Designing a nanobody against Nitrosomonas sulfide:quinone oxidoreductase

The target was sulfide:quinone oxidoreductase from Nitrosomonas, or possibly one domain of it. The site spanned a helix, the loop and strand following it, and the end of another helix.

Target sequence: MSIVTTKLDEKLFITGQISVDDLAEIATAGYQSIICNRPDHEEGETQPTSLELEKAARILGINFIYLPIEVGPVSTRKIESFNKLLTELPGPILAFCNTGNRARALYELN

Starting nanobody (VHH): EVQLVESGGGLVQPGGSLRLSCAASGRTSSDDAMGWYRQAPGKGRELVAGILLSGDLTGYADSVKGRFTISRDNAKNTLYLQMNSLRPEDTAVYYCAFIRRIPSGSYYRIRFYWGQGTLVTVSS

The two are predicted to dock like this:
Amino acid sequence: MSIVTTKLDEKLFITGQISVDDLAEIATAGYQSIICNRPDHEEGETQPTSLELEKAARILGINFIYLPIEVGPVSTRKIESFNKLLTELPGPILAFCNTGNRARALYELN
Amino acid sequence: EVQLVESGGGLVQPGGSLRLSCAASGRTSSDDAMGWYRQAPGKGRELVAGILLSGDLTGYADSVKGRFTISRDNAKNTLYLQMNSLRPEDTAVYYCAFIRRIPSGSYYRIRFYWGQGTLVTVSS
């Protein structure tokens, strides 16, 4: 599988929605951590839940962090949490939401 | 350092069964994980089944759920994959993987160790 990723810096990459089936390729590509910025139940039955993705990530050994960012204004607390994760998580980090745009916005707001 | 030796592959008819084994040597921790991956010709390597060495979580690819069972003998440090109801699309080289999880602050860095692979061919 070839998910389309965009590099934002040496440590951080972004993408759109991923599936359980994508996780093996993400791990073997060398990503150490995944940040899920997409709130659960944002789209119907086609959206994997963060729990499903986290279980698969644990089997692969990848750190998986659920930090949901809703559409609209982003709280200062969420920005601070995201920045803390970028510091603490081993990279490369893959952050995702539906299209990647919310993850990009979090990165750019610091 | 972890070394992995797979065995148990072979030729089997559709509907048949095989049991793969992976003997692991080296130090292990309950933080680590192991799994079976496979690679069919012209395709990338995909996860088949995985297990945490703590024993509290197993996972399977959708294509094998209900047909394959992963298990581990902790005393022998050996990982197994029982493959039942085999289909031609299960034909692949099967790899054992060991995933060392190295603490890094509140998180882990991961390192994969791979076996040599064992060929499974499912054909009439």

Numbering runs sequentially along each chain rather than by an antibody scheme. Target residues are marked as such; all others are the binder's. Every structure and every effect on binding here was computed, not measured.

Initially, framework Tyr37 and Leu47 lay against target Leu60, CDR2 covered target Arg58 and Ile59, and CDR3 reached across target Gly61 and Asn63 to Glu88. Each candidate was built from, and compared with, the best design so far, called the working design.

Candidate 1. Leu57Met/Ile99Leu changed a CDR2 leucine resting on target Ile59 and a CDR3 isoleucine grazing target Ile59 through Gly61. By prediction, this variant should bind more tightly, and it became the working design. Met57 additionally reached target Lys55 and Ala56, Leu99 stayed peripheral, and Ser106 gained hydrogen bonds to target Glu88. Methionine's longer reach may have helped, although neither change was tested alone.

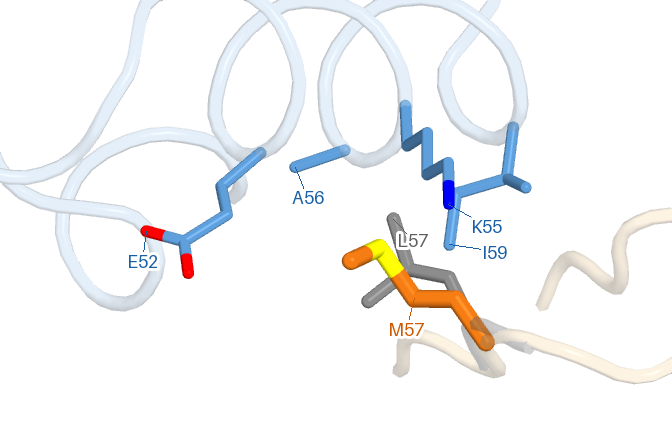
Leu57Met near target Lys55, Ala56 and Ile59, with the old side chain overlaid in gray, the new in orange and target residues in blue. These views use one predicted model apiece and draw its polar contacts as dashes; a bond that most other predictions lack is treated as absent in the text.

Candidate 2. Asp31Ser/Phe112Asp replaced CDR1 Asp31, which held target Arg58 by a salt bridge and a backbone hydrogen bond, and CDR3 Phe112, which lay on target Gly61. Recognition was predicted to deteriorate. Ser31 only brushed the arginine, Asp112 found no steady partner, and Ser106 and Tyr107 also lost contacts. Losing either the charge pair or the aromatic cover could explain this.

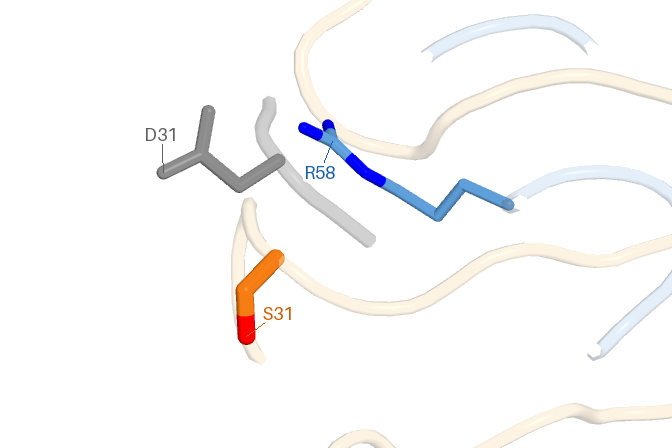
Asp31Ser beside target Arg58.

Candidate 3. Asp56Gln/Thr58Trp altered CDR2, where Asp56 formed a salt bridge with target Lys55 and Thr58 skimmed target Ile59. The modelled interaction lost much of its strength. No reliable bound arrangement emerged, leaving no contacts to interpret. Neutral glutamine cannot keep a salt bridge, and tryptophan may have crowded the loop.

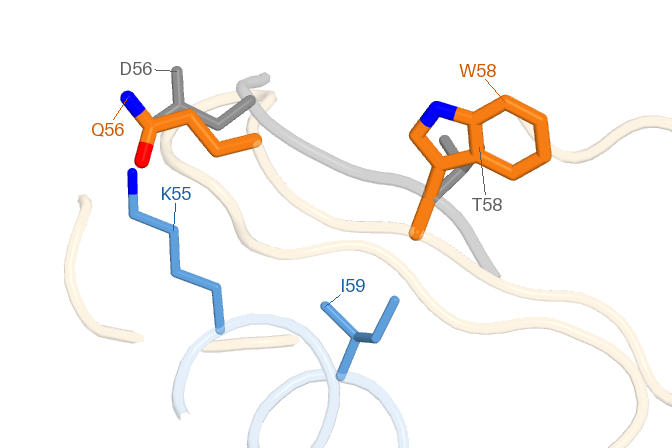
Asp56Gln/Thr58Trp overlaid near target Lys55 and Ile59.

Candidate 4. Ile51Glu/Leu52Asp put two acids into CDR2, where Ile51 scarcely met target Ile59 and Leu52 leaned on target Lys55, Arg58 and Ile59. With these in place, predicted binding was far worse. The binder could not be placed with confidence. Despite the nearby positive charges, this patch probably suited nonpolar side chains, which can lie along the hydrocarbon stems of lysine and arginine.

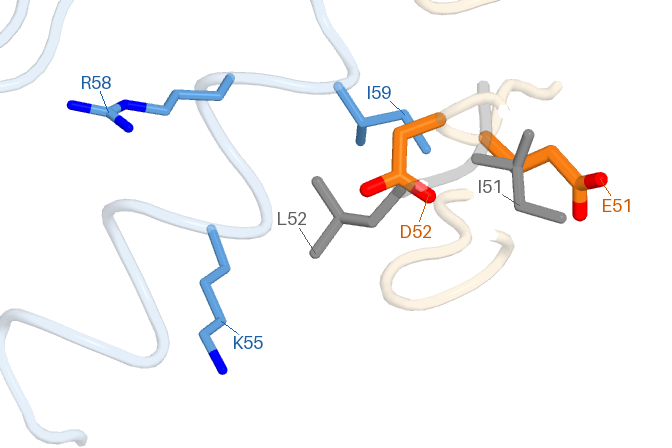
Ile51Glu/Leu52Asp with target Lys55, Arg58 and Ile59.

Candidate 5. Ala33Leu/Ile51Pro changed two neighbors of target Ile59: CDR1 Ala33 sat against it, and Ile51 grazed it. The pair sharply lowered computed affinity. No dependable complex resulted. Leucine may have overfilled alanine's space, or proline, which lacks a backbone amide hydrogen, may have distorted the base of CDR2.

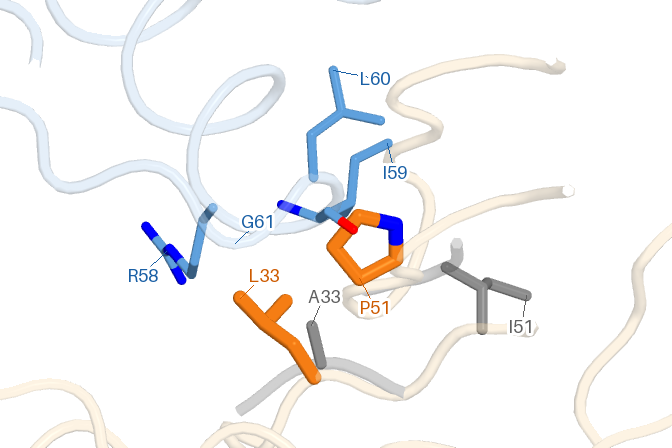
Ala33Leu/Ile51Pro overlaid near target Arg58 through Gly61.

Candidate 6. Asp31Phe/Ser106Ala replaced the acid paired with target Arg58 and the CDR3 serine hydrogen-bonded to target Glu88. One would expect this variant to bind far more weakly. Its position on the target was uncertain. Neither new side chain can make those polar bonds, so two separate anchors may have loosened together.

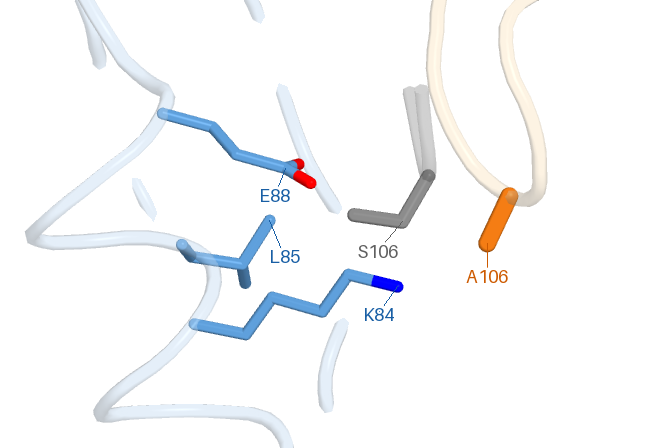
Ser106Ala overlaid near target Lys84, Leu85 and Glu88.

Candidate 7. Leu52Trp/Tyr107Arg changed the leucine on target Lys55, Arg58 and Ile59, and a CDR3 tyrosine that lay among target Asn63, Ile65, Glu88 and Leu89 and hydrogen-bonded to that glutamate's backbone. By prediction, the variant should bind much less tightly. It had no convincing placement. Tryptophan was perhaps too bulky, or arginine a poor substitute for a ring in partly hydrophobic surroundings.

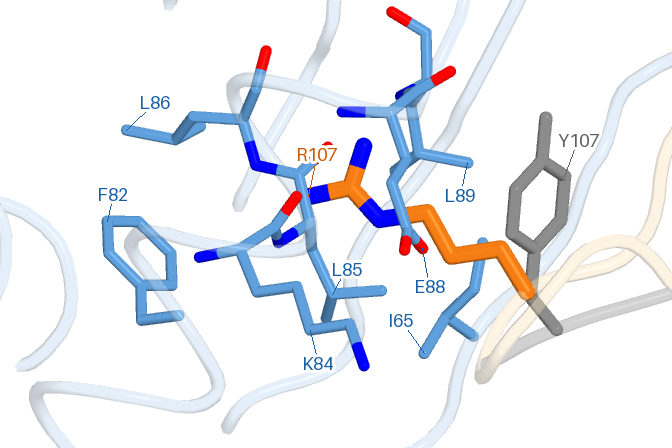
Tyr107Arg overlaid among target Ile65, Leu85, Glu88 and Leu89.

Candidate 8. Ser106Gly/Phe112Lys exchanged the serine bonded to target Glu88 and the ring covering target Gly61. Recognition was expected to deteriorate. Gly106 made no steady contact, while Lys112 still met target Gly61. Tyr107 traded target Asn63 for target Leu85, and Leu99 and Arg109 gained packing, apparently too little to offset the lost hydrogen bonds or ring.

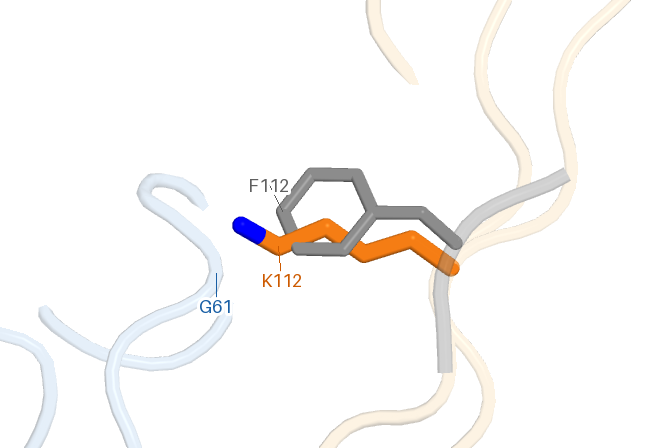
Phe112Lys beside target Gly61.

Candidate 9. Asp31Trp/Ile51Trp put large rings in place of the partner of target Arg58 and the isoleucine bordering target Ile59. The computed interaction lost considerable strength. With no trustworthy complex to inspect, the missing negative charge and crowding at the base of CDR2 remained possible explanations.

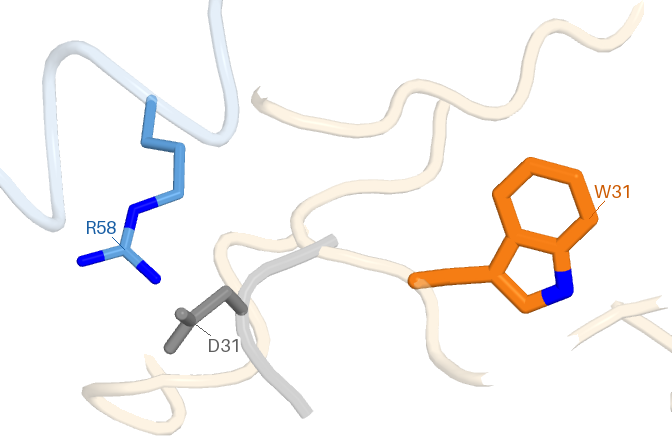
Asp31Trp overlaid beside target Arg58.

Candidate 10. Ile51Lys/Tyr107Trp altered the same isoleucine beside target Ile59 and the tyrosine spanning target Asn63, Ile65, Glu88 and Leu89. With both in place, modelled binding was far worse. The bound geometry was unresolved. Position 51 usually faces into a nanobody's fold, where charge would be costly, while tryptophan would add bulk and lack tyrosine's hydroxyl.

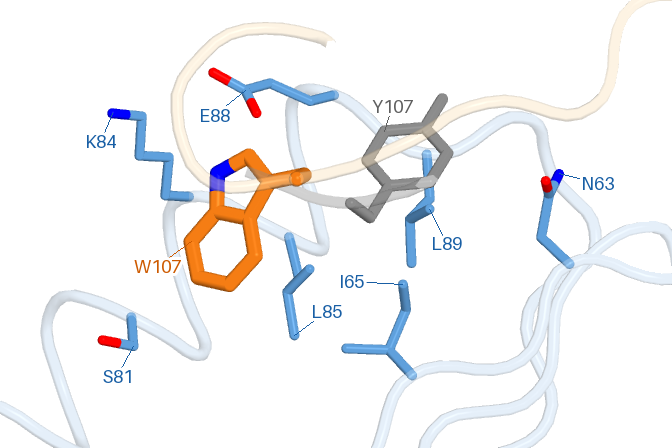
Tyr107Trp among target Asn63, Ile65, Glu88 and Leu89.

Candidate 11. Ile51Val/Met57Tyr trimmed the isoleucine grazing target Ile59 and replaced the methionine lying across target Lys55, Ala56 and Ile59. This greatly raised predicted affinity, and both changes were carried forward. Each new residue kept its predecessor's partners. Around target Ile59, Tyr37 gained a hydrogen bond to the backbone and Leu47 gained packing, while Leu52 lost it. A flat ring on the helix, a smaller residue at 51, or both may have seated the framework better.

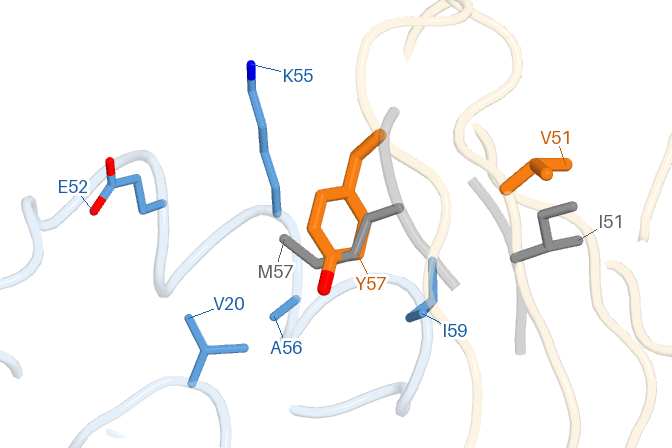
Ile51Val/Met57Tyr with target Val20, Lys55, Ala56 and Ile59.

Candidate 12. Tyr57Trp/Ser106Lys enlarged the ring on target Lys55, Ala56 and Ile59 and replaced the serine bonded to target Glu88. One would expect much weaker binding than from the working design. No credible arrangement was found. Lysine complements glutamate in charge but may have been too long here, and tryptophan's share of the loss could not be separated.

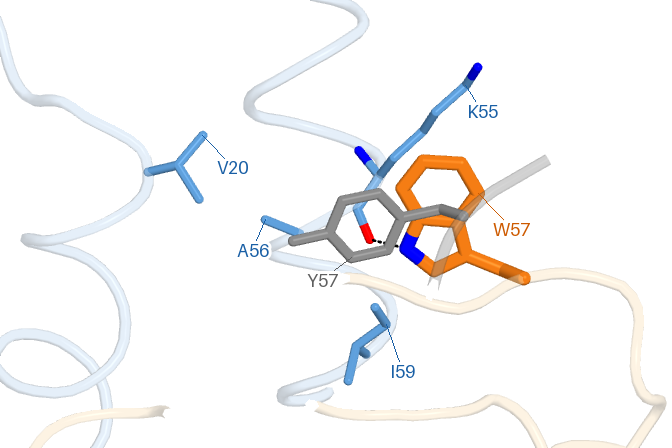
Tyr57Trp with target Val20, Lys55, Ala56 and Ile59.

Candidate 13. Leu99Arg/Ser106Asn changed a leucine in light contact with target Arg58 through Gly61, and again the serine holding target Glu88. As modelled, the variant should bind far less tightly. Arg99 hydrogen-bonded to the backbone of target Arg58, Ile59 and Leu60, but the binder shifted, Asn106 had no steady partner, and Asp31 and Tyr37 lost their hydrogen bonds. The new bonds seemingly came at the expense of more useful ones.

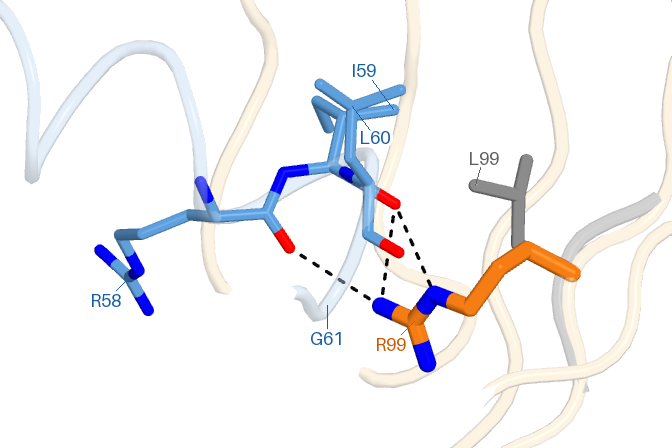
Leu99Arg near target Arg58 through Gly61, with the old binder overlaid.

Candidate 14. Arg109Lys/Ile110Met altered CDR3, where Arg109 brushed target Asn63 and Pro90, and Ile110 rested on target Gly61 and made a backbone hydrogen bond to target Asn63. Recognition was predicted to continue essentially unaltered, and the working design stayed. Lys109 still brushed target Asn63, while Met110 kept both contacts and added target Arg58. Preserving charge, hydrophobicity and the backbone bond probably made the changes tolerable.

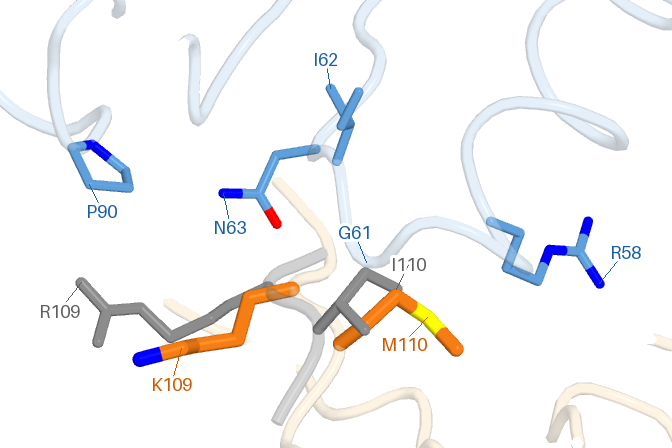
Arg109Lys/Ile110Met with target Arg58, Gly61, Asn63 and Pro90.

Candidate 15. Leu99Ile/Tyr108Leu restored the starting residue at 99, where leucine skimmed target Arg58 through Gly61, and replaced a CDR3 tyrosine that hardly reached target Asn63. The predicted interaction gained strength, and this became the working design. Both new residues remained marginal. However, the salt bridge from Asp31 to target Arg58 reappeared, Ile110 met that arginine, and Ser106 met target Lys84, although Tyr107 lost its hydrogen bond. The changed residues' own contacts did not explain the gain; CDR3 may have settled differently.

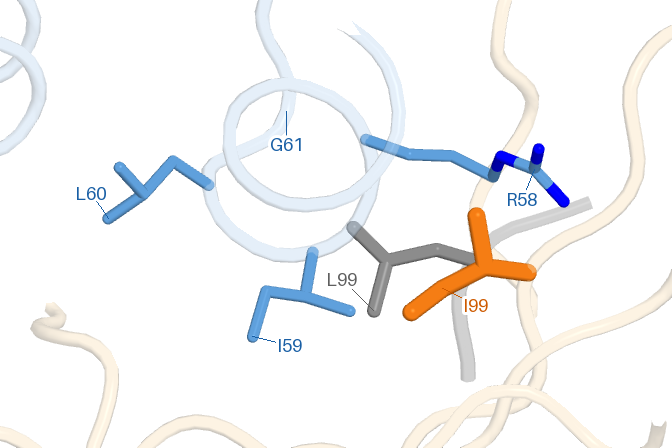
Leu99Ile near target Arg58 through Gly61.

Candidate 16. Arg101His/Phe112Thr replaced the ring on target Gly61 and a CDR3 arginine that paired with target Glu54 while lying against the like-charged target Arg58. The changes steeply lowered computed affinity. His101 kept only the packing on target Arg58, Thr112 had no steady contact, and Asp31 and Asp56 lost their salt bridges. Any relief of repulsion was probably outweighed by these losses.

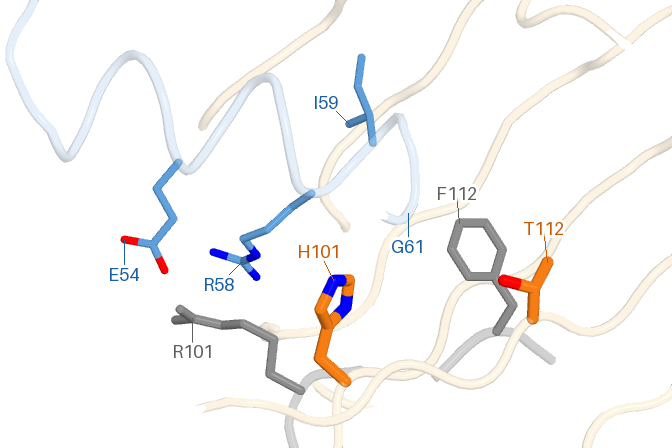
Arg101His/Phe112Thr with target Glu54, Arg58, Ile59 and Gly61.

The best design overall was candidate 15, which differed from the start by Ile51Val/Leu57Tyr/Tyr108Leu. It was predicted to bind far better than the starting nanobody, with a confidently modelled interface.

Final sequence: EVQLVESGGGLVQPGGSLRLSCAASGRTSSDDAMGWYRQAPGKGRELVAGVLLSGDYTGYADSVKGRFTISRDNAKNTLYLQMNSLRPEDTAVYYCAFIRRIPSGSYLRIRFYWGQGTLVTVSS

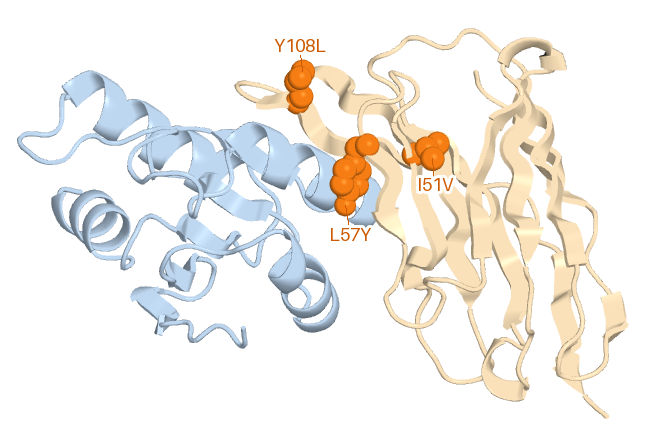
The whole final complex, with the target pale blue, the binder pale orange and side chains differing from the start as orange spheres.

The predictions favored nonpolar cover over the target helix around its Ile59, supplied by Leu47, Leu52 and Tyr57, with Tyr37 bonding to the target backbone. Complementary charges surrounded that patch: Asp31 for target Arg58, Asp56 for target Lys55, and Arg101 for target Glu54. Further along CDR3, they favored small, polar Ser106 at target Glu88, aromatic Tyr107 against target Ile65 and Leu89, and hydrophobic residues over target Gly61, namely isoleucine or methionine at 110 and phenylalanine at 112. Modest aliphatic side chains suited 51, 99 and 108, despite little direct contact.

The predictions disfavored candidates that removed those salt bridges, replaced Leu52, Ser106, Tyr107 or Phe112, put charge or proline at 51, or introduced tryptophan at any position tried. Because every change came paired with another, these preferences remained inferences about individual residues.